# Exploring a minibinder against a DUF1857 protein

The target is a DUF1857 domain-containing protein from Pseudomonadota.

Target sequence: MRFEHLVEVNDPLNPLMEALTLNQIWQGLVLRVLEPTEFVEGLDEGIITAQGDGWVERELRFGKACIQDRVTLEPHSRVTYTTAATGEHAGGSLTMTIETNEANAAFIRFVYDTTLPSADETGDTRYAEIVKSAYREADIDTVRRIREFAATGRLG

Starting minibinder: MKPRSEMTPYENLQVLLKKAKTEEQKRKLIEILRKYPDALLYLKDGSENGQYVMDLIVDEFDEYLAKQ

The predicted pose of the binder on its target:
Amino acid sequence: MRFEHLVEVNDPLNPLMEALTLNQIWQGLVLRVLEPTEFVEGLDEGIITAQGDGWVERELRFGKACIQDRVTLEPHSRVTYTTAATGEHAGGSLTMTIETNEANAAFIRFVYDTTLPSADETGDTRYAEIVKSAYREADIDTVRRIREFAATGRLG
Amino acid sequence: MKPRSEMTPYENLQVLLKKAKTEEQKRKLIEILRKYPDALLYLKDGSENGQYVMDLIVDEFDEYLAKQ
């Protein structure tokens, strides 16, 4: 199942909301990579197992379950989480892209590429809508956490 | 009905959706699922890790329903 959500970060029509800078939004996305337990409620532990220029490899623990991923970082633009198909992993990706416009609005586009069956494959729209709703709320939570970290001075 | 340990993540979610009778119960199921986005994306059907994550989700939702 492949789907996407666009979540607002800066609303230029809301003067009561402090606009986040591109650097703050970017540092928030980097923080989610490096300290994922601050963003993902069900995640017990995230460990960086390897890293290099523009990438990290991680081990994510949900109770006894363990997921290994590789993250690529394109500064001030995009973070991509990728899992290879293995005996325990189905393979897939999540991409978070910072989008801005000339009206000073800012958004993050969350693009999911999963092996979960789609509504077209199953004829089950109720299943697909519940899964997408859960991911949309997780994406909204991500943006909320970025804003909270910015407000406490953790994002520069 | 298969034992839970023999169900795919899709089959487990279908069972949960049948248990969620009200909009409030569907809301709670969404709330539980959103805790595990990376796990639900990447774990293979029939894997040990996939079964463990589904057990966490099913157990939490069943506990919620038992308190209704």
């Amino acid at each position: 199942m492949r789907f996407e959500h666009l979540v607002e970060v800066n609303d230029p029509l809301n003067p009561l909301m402090e606009a986040l800078t591109l650097n703050q939004i970017w540092q928030g996305l980097v923080l989610r990579v490096l300290e994922p337990t601050e963003f993902v409620e069900g995640l017990d532990e995230g460990i960086i197992t390897a890293q290099g220029d523009g990438w990290v490899e991680r081990e994510l623990r949900f109770g006894k379950a363990c997921i290994q991923d590789r993250v690529t970082l394109e500064p001030h633009s995009r973070v991509t989480y990728t899992t290879a198909a293995t005996g325990e992993h189905a393979g897939g990706s999540l991409t978070m892209t910072i989008e801005t416009n000339e009206a000073n609005a800012a958004f993050i586009r969350f693009v999911y590429d999963t092996t979960l069956p789609s509504a077209d494959e199953t004829g089950d729209t109720r299943y697909a809508e519940i899964v997408k709703s859960a991911y949309r709320e997780a994406d909204i939570d991500t943006v909320r956490r970025i804003r909270e970290f910015a407000a406490t001075g953790r994002l520069g | 009905m298969k034992p839970r340990s023999e169900m795919t993540p899709y089959e487990n979610l279908q069972v949960l959706l049948k248990k969620a009778k009200t909009e409030e119960q569907k809301r709670k199921l969404i709330e539980i699922l959103r805790k595990y986005p990376d796990a639900l994306l990447y774990l293979k059907d029939g894997s040990e890790n996939g079964q463990y994550v589904m057990d966490l989700i099913v157990d939490e939702f069943d506990e919620y329903l038992a308190k209704q």

All structures and binding outcomes here are computed predictions that only experiments could confirm.

## Candidate 1

The starting design is the current lead. Its I30, in helix 2, rests against target I130, S133, A134 and E137, while its loop residue Y36 touches target G42 and F62. What does I30Y/Y36H do?

Result: The candidate ranks far worse and is dropped. It cannot be placed reliably on the target, so contacts cannot show which substitution is responsible.

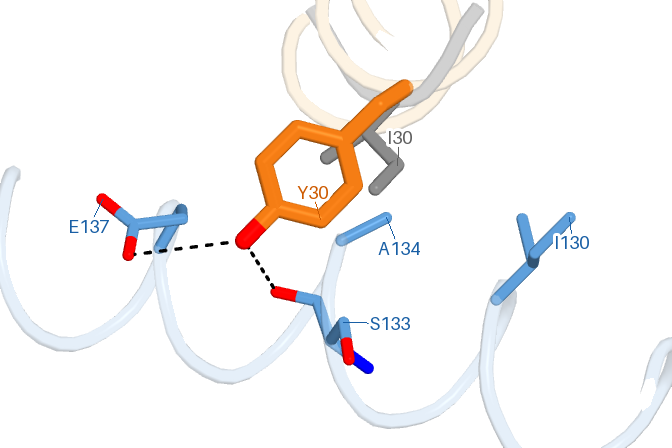
I30Y beside target I130, S133, A134 and E137, with the old side chain gray, the new one orange and target residues blue. Each close-up shows one of several predicted models, with close polar atoms joined by dashes; the text counts only contacts that most of the models share.

## Candidate 2

Binder Q14, in helix 1, hydrogen-bonds to target D124. Binder N49, in helix 4, touches target A65 and hydrogen-bonds to E88 and the C66 backbone. How does Q14Y/I30Q/N49R fare, with a polar group at position 30?

Result: Predicted binding is much weaker, and the lead stays. No dependable bound structure emerges, so lost hydrogen bonds and lost nonpolar packing are only possible explanations.

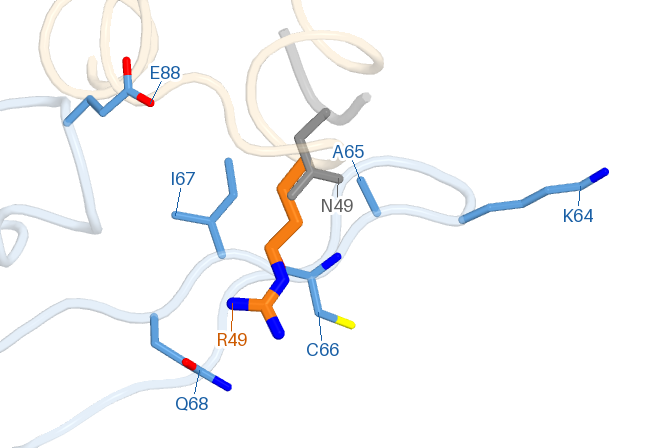
N49R near target A65, C66 and E88.

## Candidate 3

Binder A39, in helix 3, grazes target F62 and I67. In helix 4, Y52 lies against target G63, K64 and A65, while V58 makes no lasting contact. Does A39S/Y52I/V58I matter?

Result: The ranking is about the same, so the lead is retained. Binder S39 meets target I67, I52 keeps target K64 and A65, and I58 stays off the interface. The ring at position 52 appears dispensable.

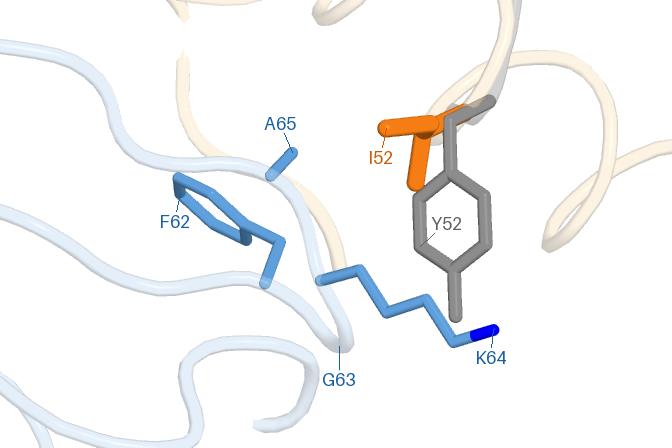
Y52I alongside target F62, G63, K64 and A65.

## Candidate 4

Binder L17, in helix 1, contacts target R126, Y127 and I130, with a backbone hydrogen bond to R126. Binder L33, in helix 2, brushes target I130 and A134. What follows from L17F/L33K?

Result: The pair is predicted to destabilize the complex greatly and is discarded. The binding geometry is too uncertain to read, though lysine may bring a charge into a poorly hydrated spot.

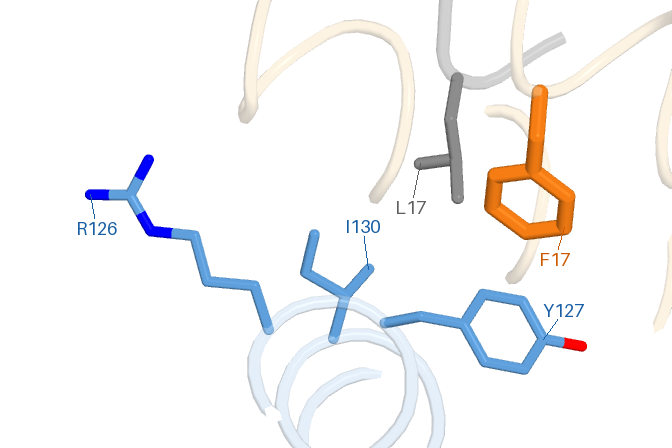
L17F next to target R126, Y127 and I130.

## Candidate 5

Binder I30 sits on the target helix around A134, and binder N49 bonds to target C66 and E88. What happens with I30Y/N49R?

Result: It ranks far worse, with no trustworthy model of the complex, and the lead holds. Both replacements are larger, so crowding is plausible, but their effects cannot be separated.

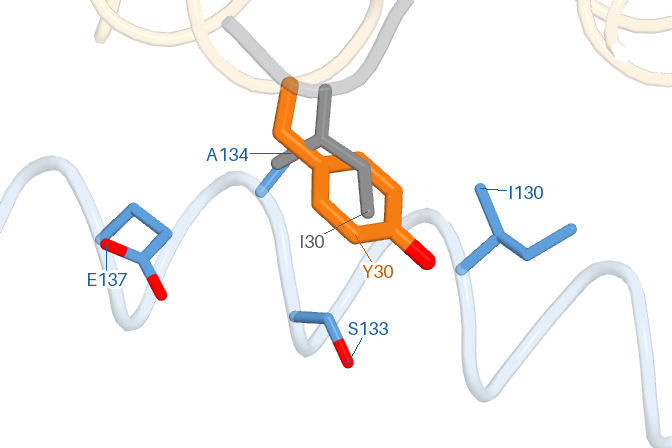
I30Y facing target I130, S133, A134 and E137.

## Candidate 6

Binder R34, in helix 2, forms salt bridges with target E41 and D141. Binder D38, in helix 3, touches target L60 and F62, near the like-charged D69. How does R34N/D38Y compare?

Result: This candidate is predicted to bind more weakly and is set aside. Binder N34 touches target A138 and hydrogen-bonds to D141, while Y38 contacts target V40, L60, F62 and I67. The extra packing probably cannot repay the missing salt bridges and the hydrogen bonds lost at binder Q14 and K44.

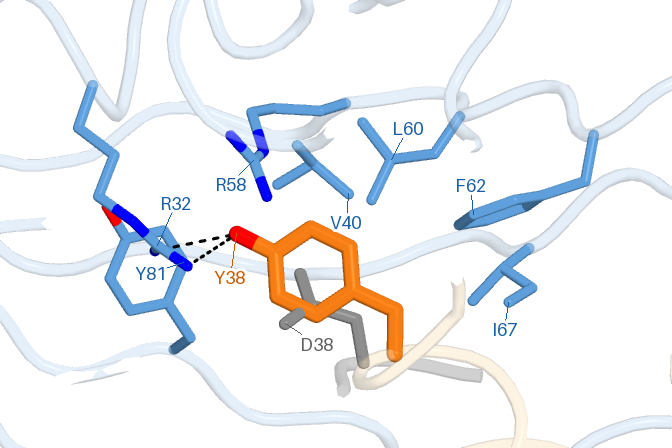
D38Y among target V40, L60, F62 and I67.

## Candidate 7

Binder L13, in helix 1, leans on target Y127, and binder E48, in helix 4, just reaches target E88. What is the effect of L13I/E48K?

Result: Predicted binding is stronger, making this the current lead. Binder I13 still meets target Y127, and K48 makes a backbone hydrogen bond with target E88. Reversing a negative charge near that glutamate may help, although isoleucine could contribute too.

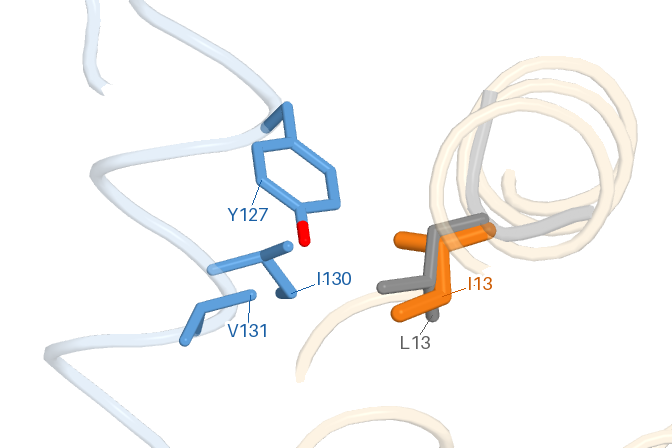
L13I near target Y127, I130 and V131.

## Candidate 8

In the current lead, I13 touches target Y127 and L33 touches target A134. How are the aromatic rings of I13F/L33W received?

Result: The design ranks worse, and neither substitution is kept. Binder F13 additionally reaches target I130 and W33 reaches target V131, but binder L17 loses its hold on target Y127 and its hydrogen bond to R126. The rings may displace their neighbors.

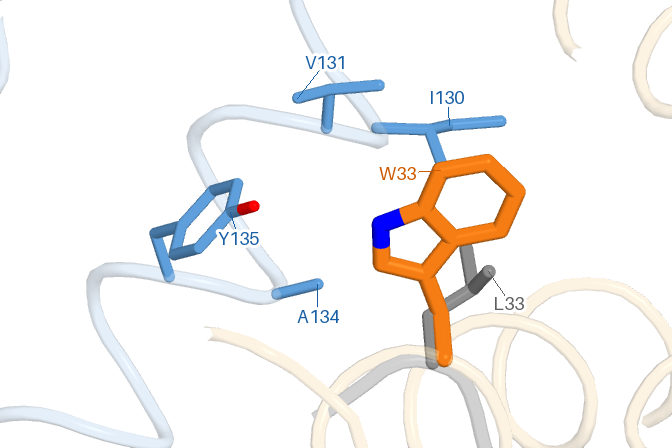
W33 from L33W beside target I130, V131, A134 and Y135.

## Candidate 9

Binder I30 now contacts target I130 and S133, and binder A39 rests on target F62. What comes of enlarging both with I30W/A39L?

Result: A large destabilization is predicted, so the lead is unchanged. Binder W30 lies on target S133, A134 and E137 but leaves I130, and L39 finds no stable partner. Salt bridges from binder R34 and K35 to target E41, and from D38 to target R58, disappear, suggesting that the bulk shifts the binder.

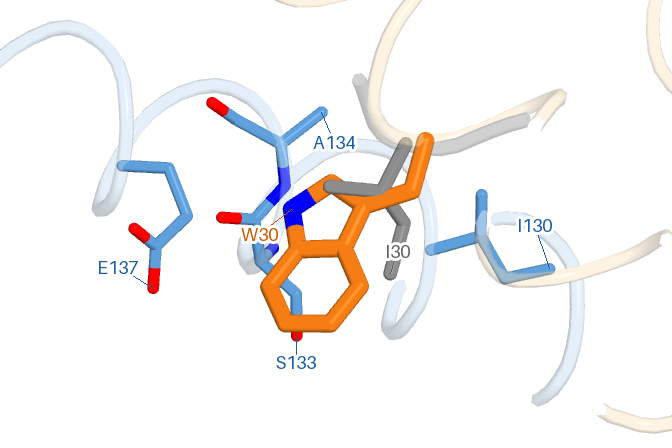
I30W with target I130, S133, A134 and E137.

## Candidate 10

Neither P9 nor K18, both in binder helix 1, touches the target consistently. Does P9I/K18D change anything?

Result: The pair is predicted to stabilize the complex and joins L13I/E48K in the current lead. Binder I9 meets target L116, and D18 forms a salt bridge with target R126. The nonpolar contact, the charge pairing or both may account for the gain.

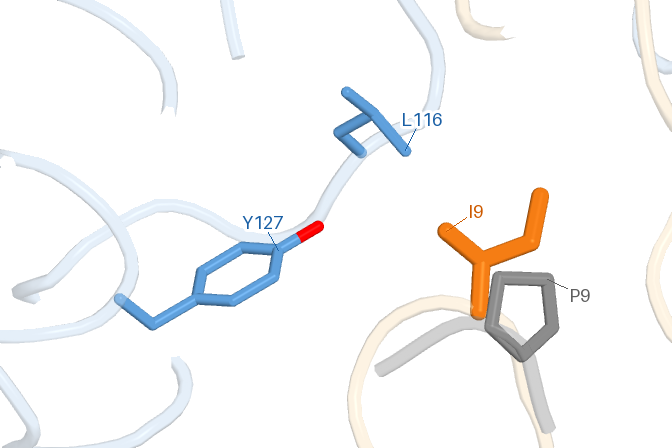
P9I close to target L116 and Y127.

## Candidate 11

In this lead, R34 forms a salt bridge with target D141, D38 pairs with target R32 and R58, and A39 touches target F62. Where does R34M/D38G/A39L rank?

Result: It ranks worse and is not adopted. Binder M34 retains the packing along the target helix and L39 contacts target F62 and I67, but G38 makes no persistent contact. Losing the salt bridges is a likely cost.

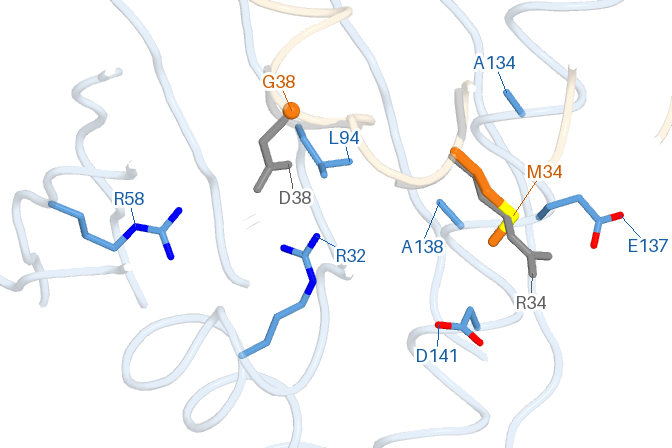
R34M/D38G with target R32, R58, E137 and D141.

## Candidate 12

Binder I13 and L33 sit against target Y127 and A134 respectively, while binder N49 hydrogen-bonds to target C66 and E88. What does I13L/L33E/N49D bring?

Result: Predicted binding is far weaker, and the lead stands. Binder L13 keeps target Y127, but E33 only skims the target helix, and D49 loses the bonds to target E88 while keeping C66. Carboxylates probably suit neither a nonpolar patch nor a spot beside glutamate.

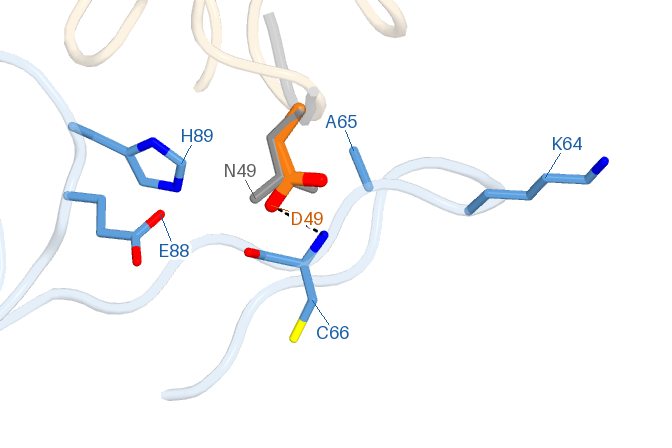
N49D near target A65, C66 and E88.

## Candidate 13

Binder R27, in helix 2, makes a salt bridge with target E137, and binder L40, in helix 3, contacts target Y135. How does R27M/L40F turn out?

Result: Predicted binding is essentially unchanged, and the pair is not carried forward. Binder M27 loses contact, while F40 spans target L116, V131 and Y135. The broader packing may offset the lost bridge, or neither may matter much.

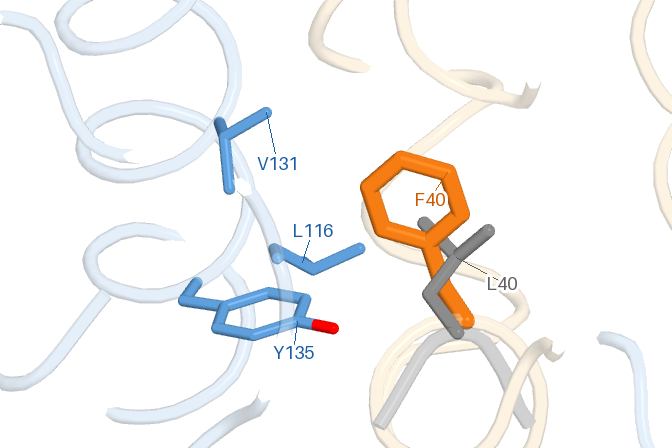
L40F among target L116, V131 and Y135.

## Candidate 14

Binder D38 pairs with target R32 and R58, and binder Y52 covers target K64 and A65. What if both become amides, in D38Q/Y52N?

Result: The candidate ranks about level with the lead, which stays. Binder Q38 makes only glancing contacts, and N52 keeps target K64 and A65. The bridges at position 38 seem expendable, perhaps because removing the charge also eases repulsion from target D69.

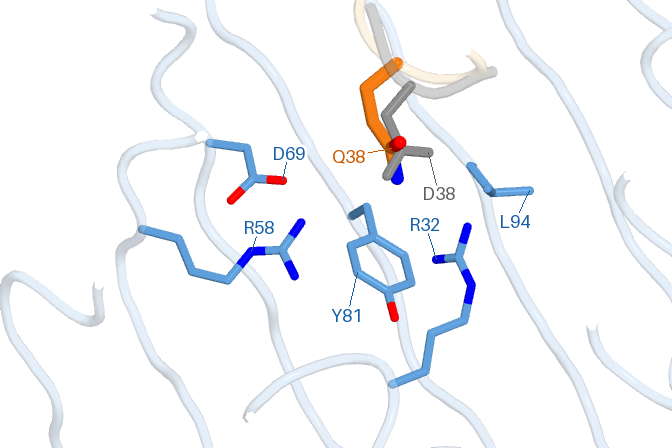
D38Q surrounded by target R32, R58, D69, Y81 and L94.

## Candidate 15

Binder Y42, in helix 3, contacts target I67, D69 and T83 and shares a backbone hydrogen bond with A90. Binder I30 meets target I130, S133, A134 and E137. What is expected of I30Y/Y42I?

Result: It is predicted to bind much more weakly and is rejected. Binder I42 keeps the backbone bond and adds packing with target H89 and A90 but loses D69, while Y30 retains only target I130 and S133. The earlier replacements of I30 make Y30 the likelier cause, without clearing I42.

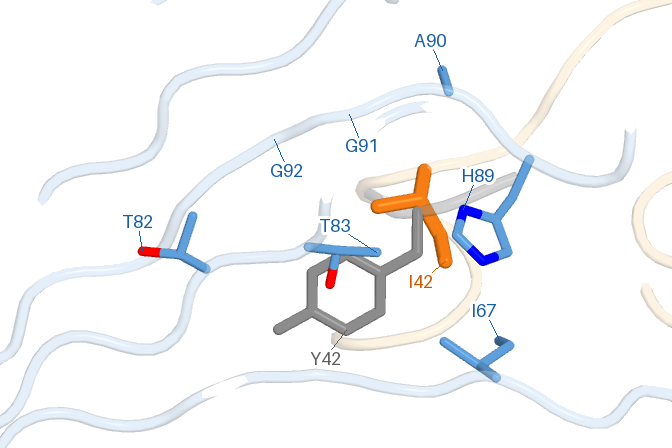
Y42I beside target I67, T83, H89 and A90.

## Candidate 16

Binder Q14 hydrogen-bonds to target D124 and R126, L17 lies against target R126, Y127 and I130, and K26, in helix 2, grazes target I130. How does Q14H/L17N/K26N perform?

Result: It is predicted to bind more tightly and becomes the current lead. Binder H14 bonds to target D124, N17 contacts target R126 and I130, and N26 remains marginal. Binder N17 and A20 gain backbone hydrogen bonds to target R126, which gives up its salt bridge with binder D18. A better fit around that arginine may explain the gain, though no single substitution can be credited.

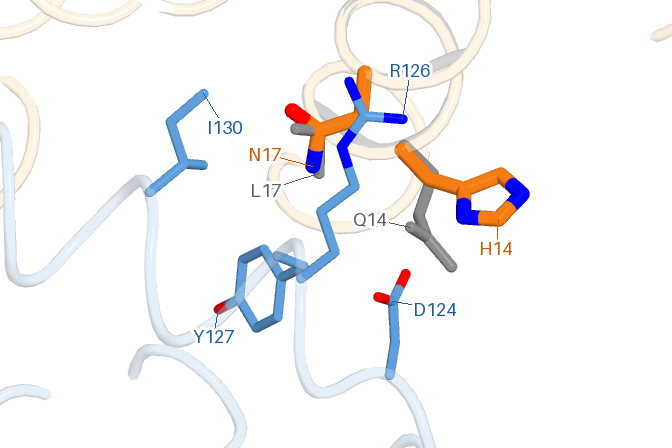
Q14H/L17N with target D124, R126, Y127 and I130.

## What this target wants from a binder

The best design is candidate 16, which carries P9I/L13I/Q14H/L17N/K18D/K26N/E48K. It ranks far better than the start and has a confidently modelled interface.

Its sequence: MKPRSEMTIYENIHVLNDKAKTEEQNRKLIEILRKYPDALLYLKDGSKNGQYVMDLIVDEFDEYLAKQ

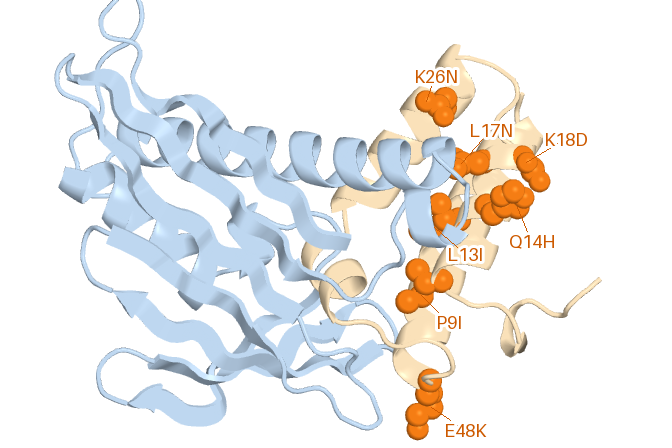
The whole final complex, with the target pale blue, the binder pale orange and side chains that differ from the start as orange spheres.

Because substitutions always come in groups, preferences at single positions are inferences. In binder helix 1, the predictions favor isoleucines at 9 and 13, against target L116 and Y127, a hydrogen-bonding residue at 14 for target D124, and polar residues at 17 and 18 near target R126.

In helix 2, they favor medium-sized aliphatic side chains, I30 and L33, against the target helix around I130 and A134, with R34 pairing with target D141. Binder Y42 supplies an aromatic ring against target I67 and T83. Near target E88, lysine at 48 and a neutral amide at 49 are preferred. Binder Y10, K35, P37, L41 and K44 also carry the interface, though no candidate varies them.

The predictions argue against aromatic or polar replacements at binder position 30, charge or great bulk at 33, removal of the arginine at 34, leucine at 39 and either charge at 49. Positions 27, 40, 52 and 58 look more tolerant, and 38 appears to accept glutamine.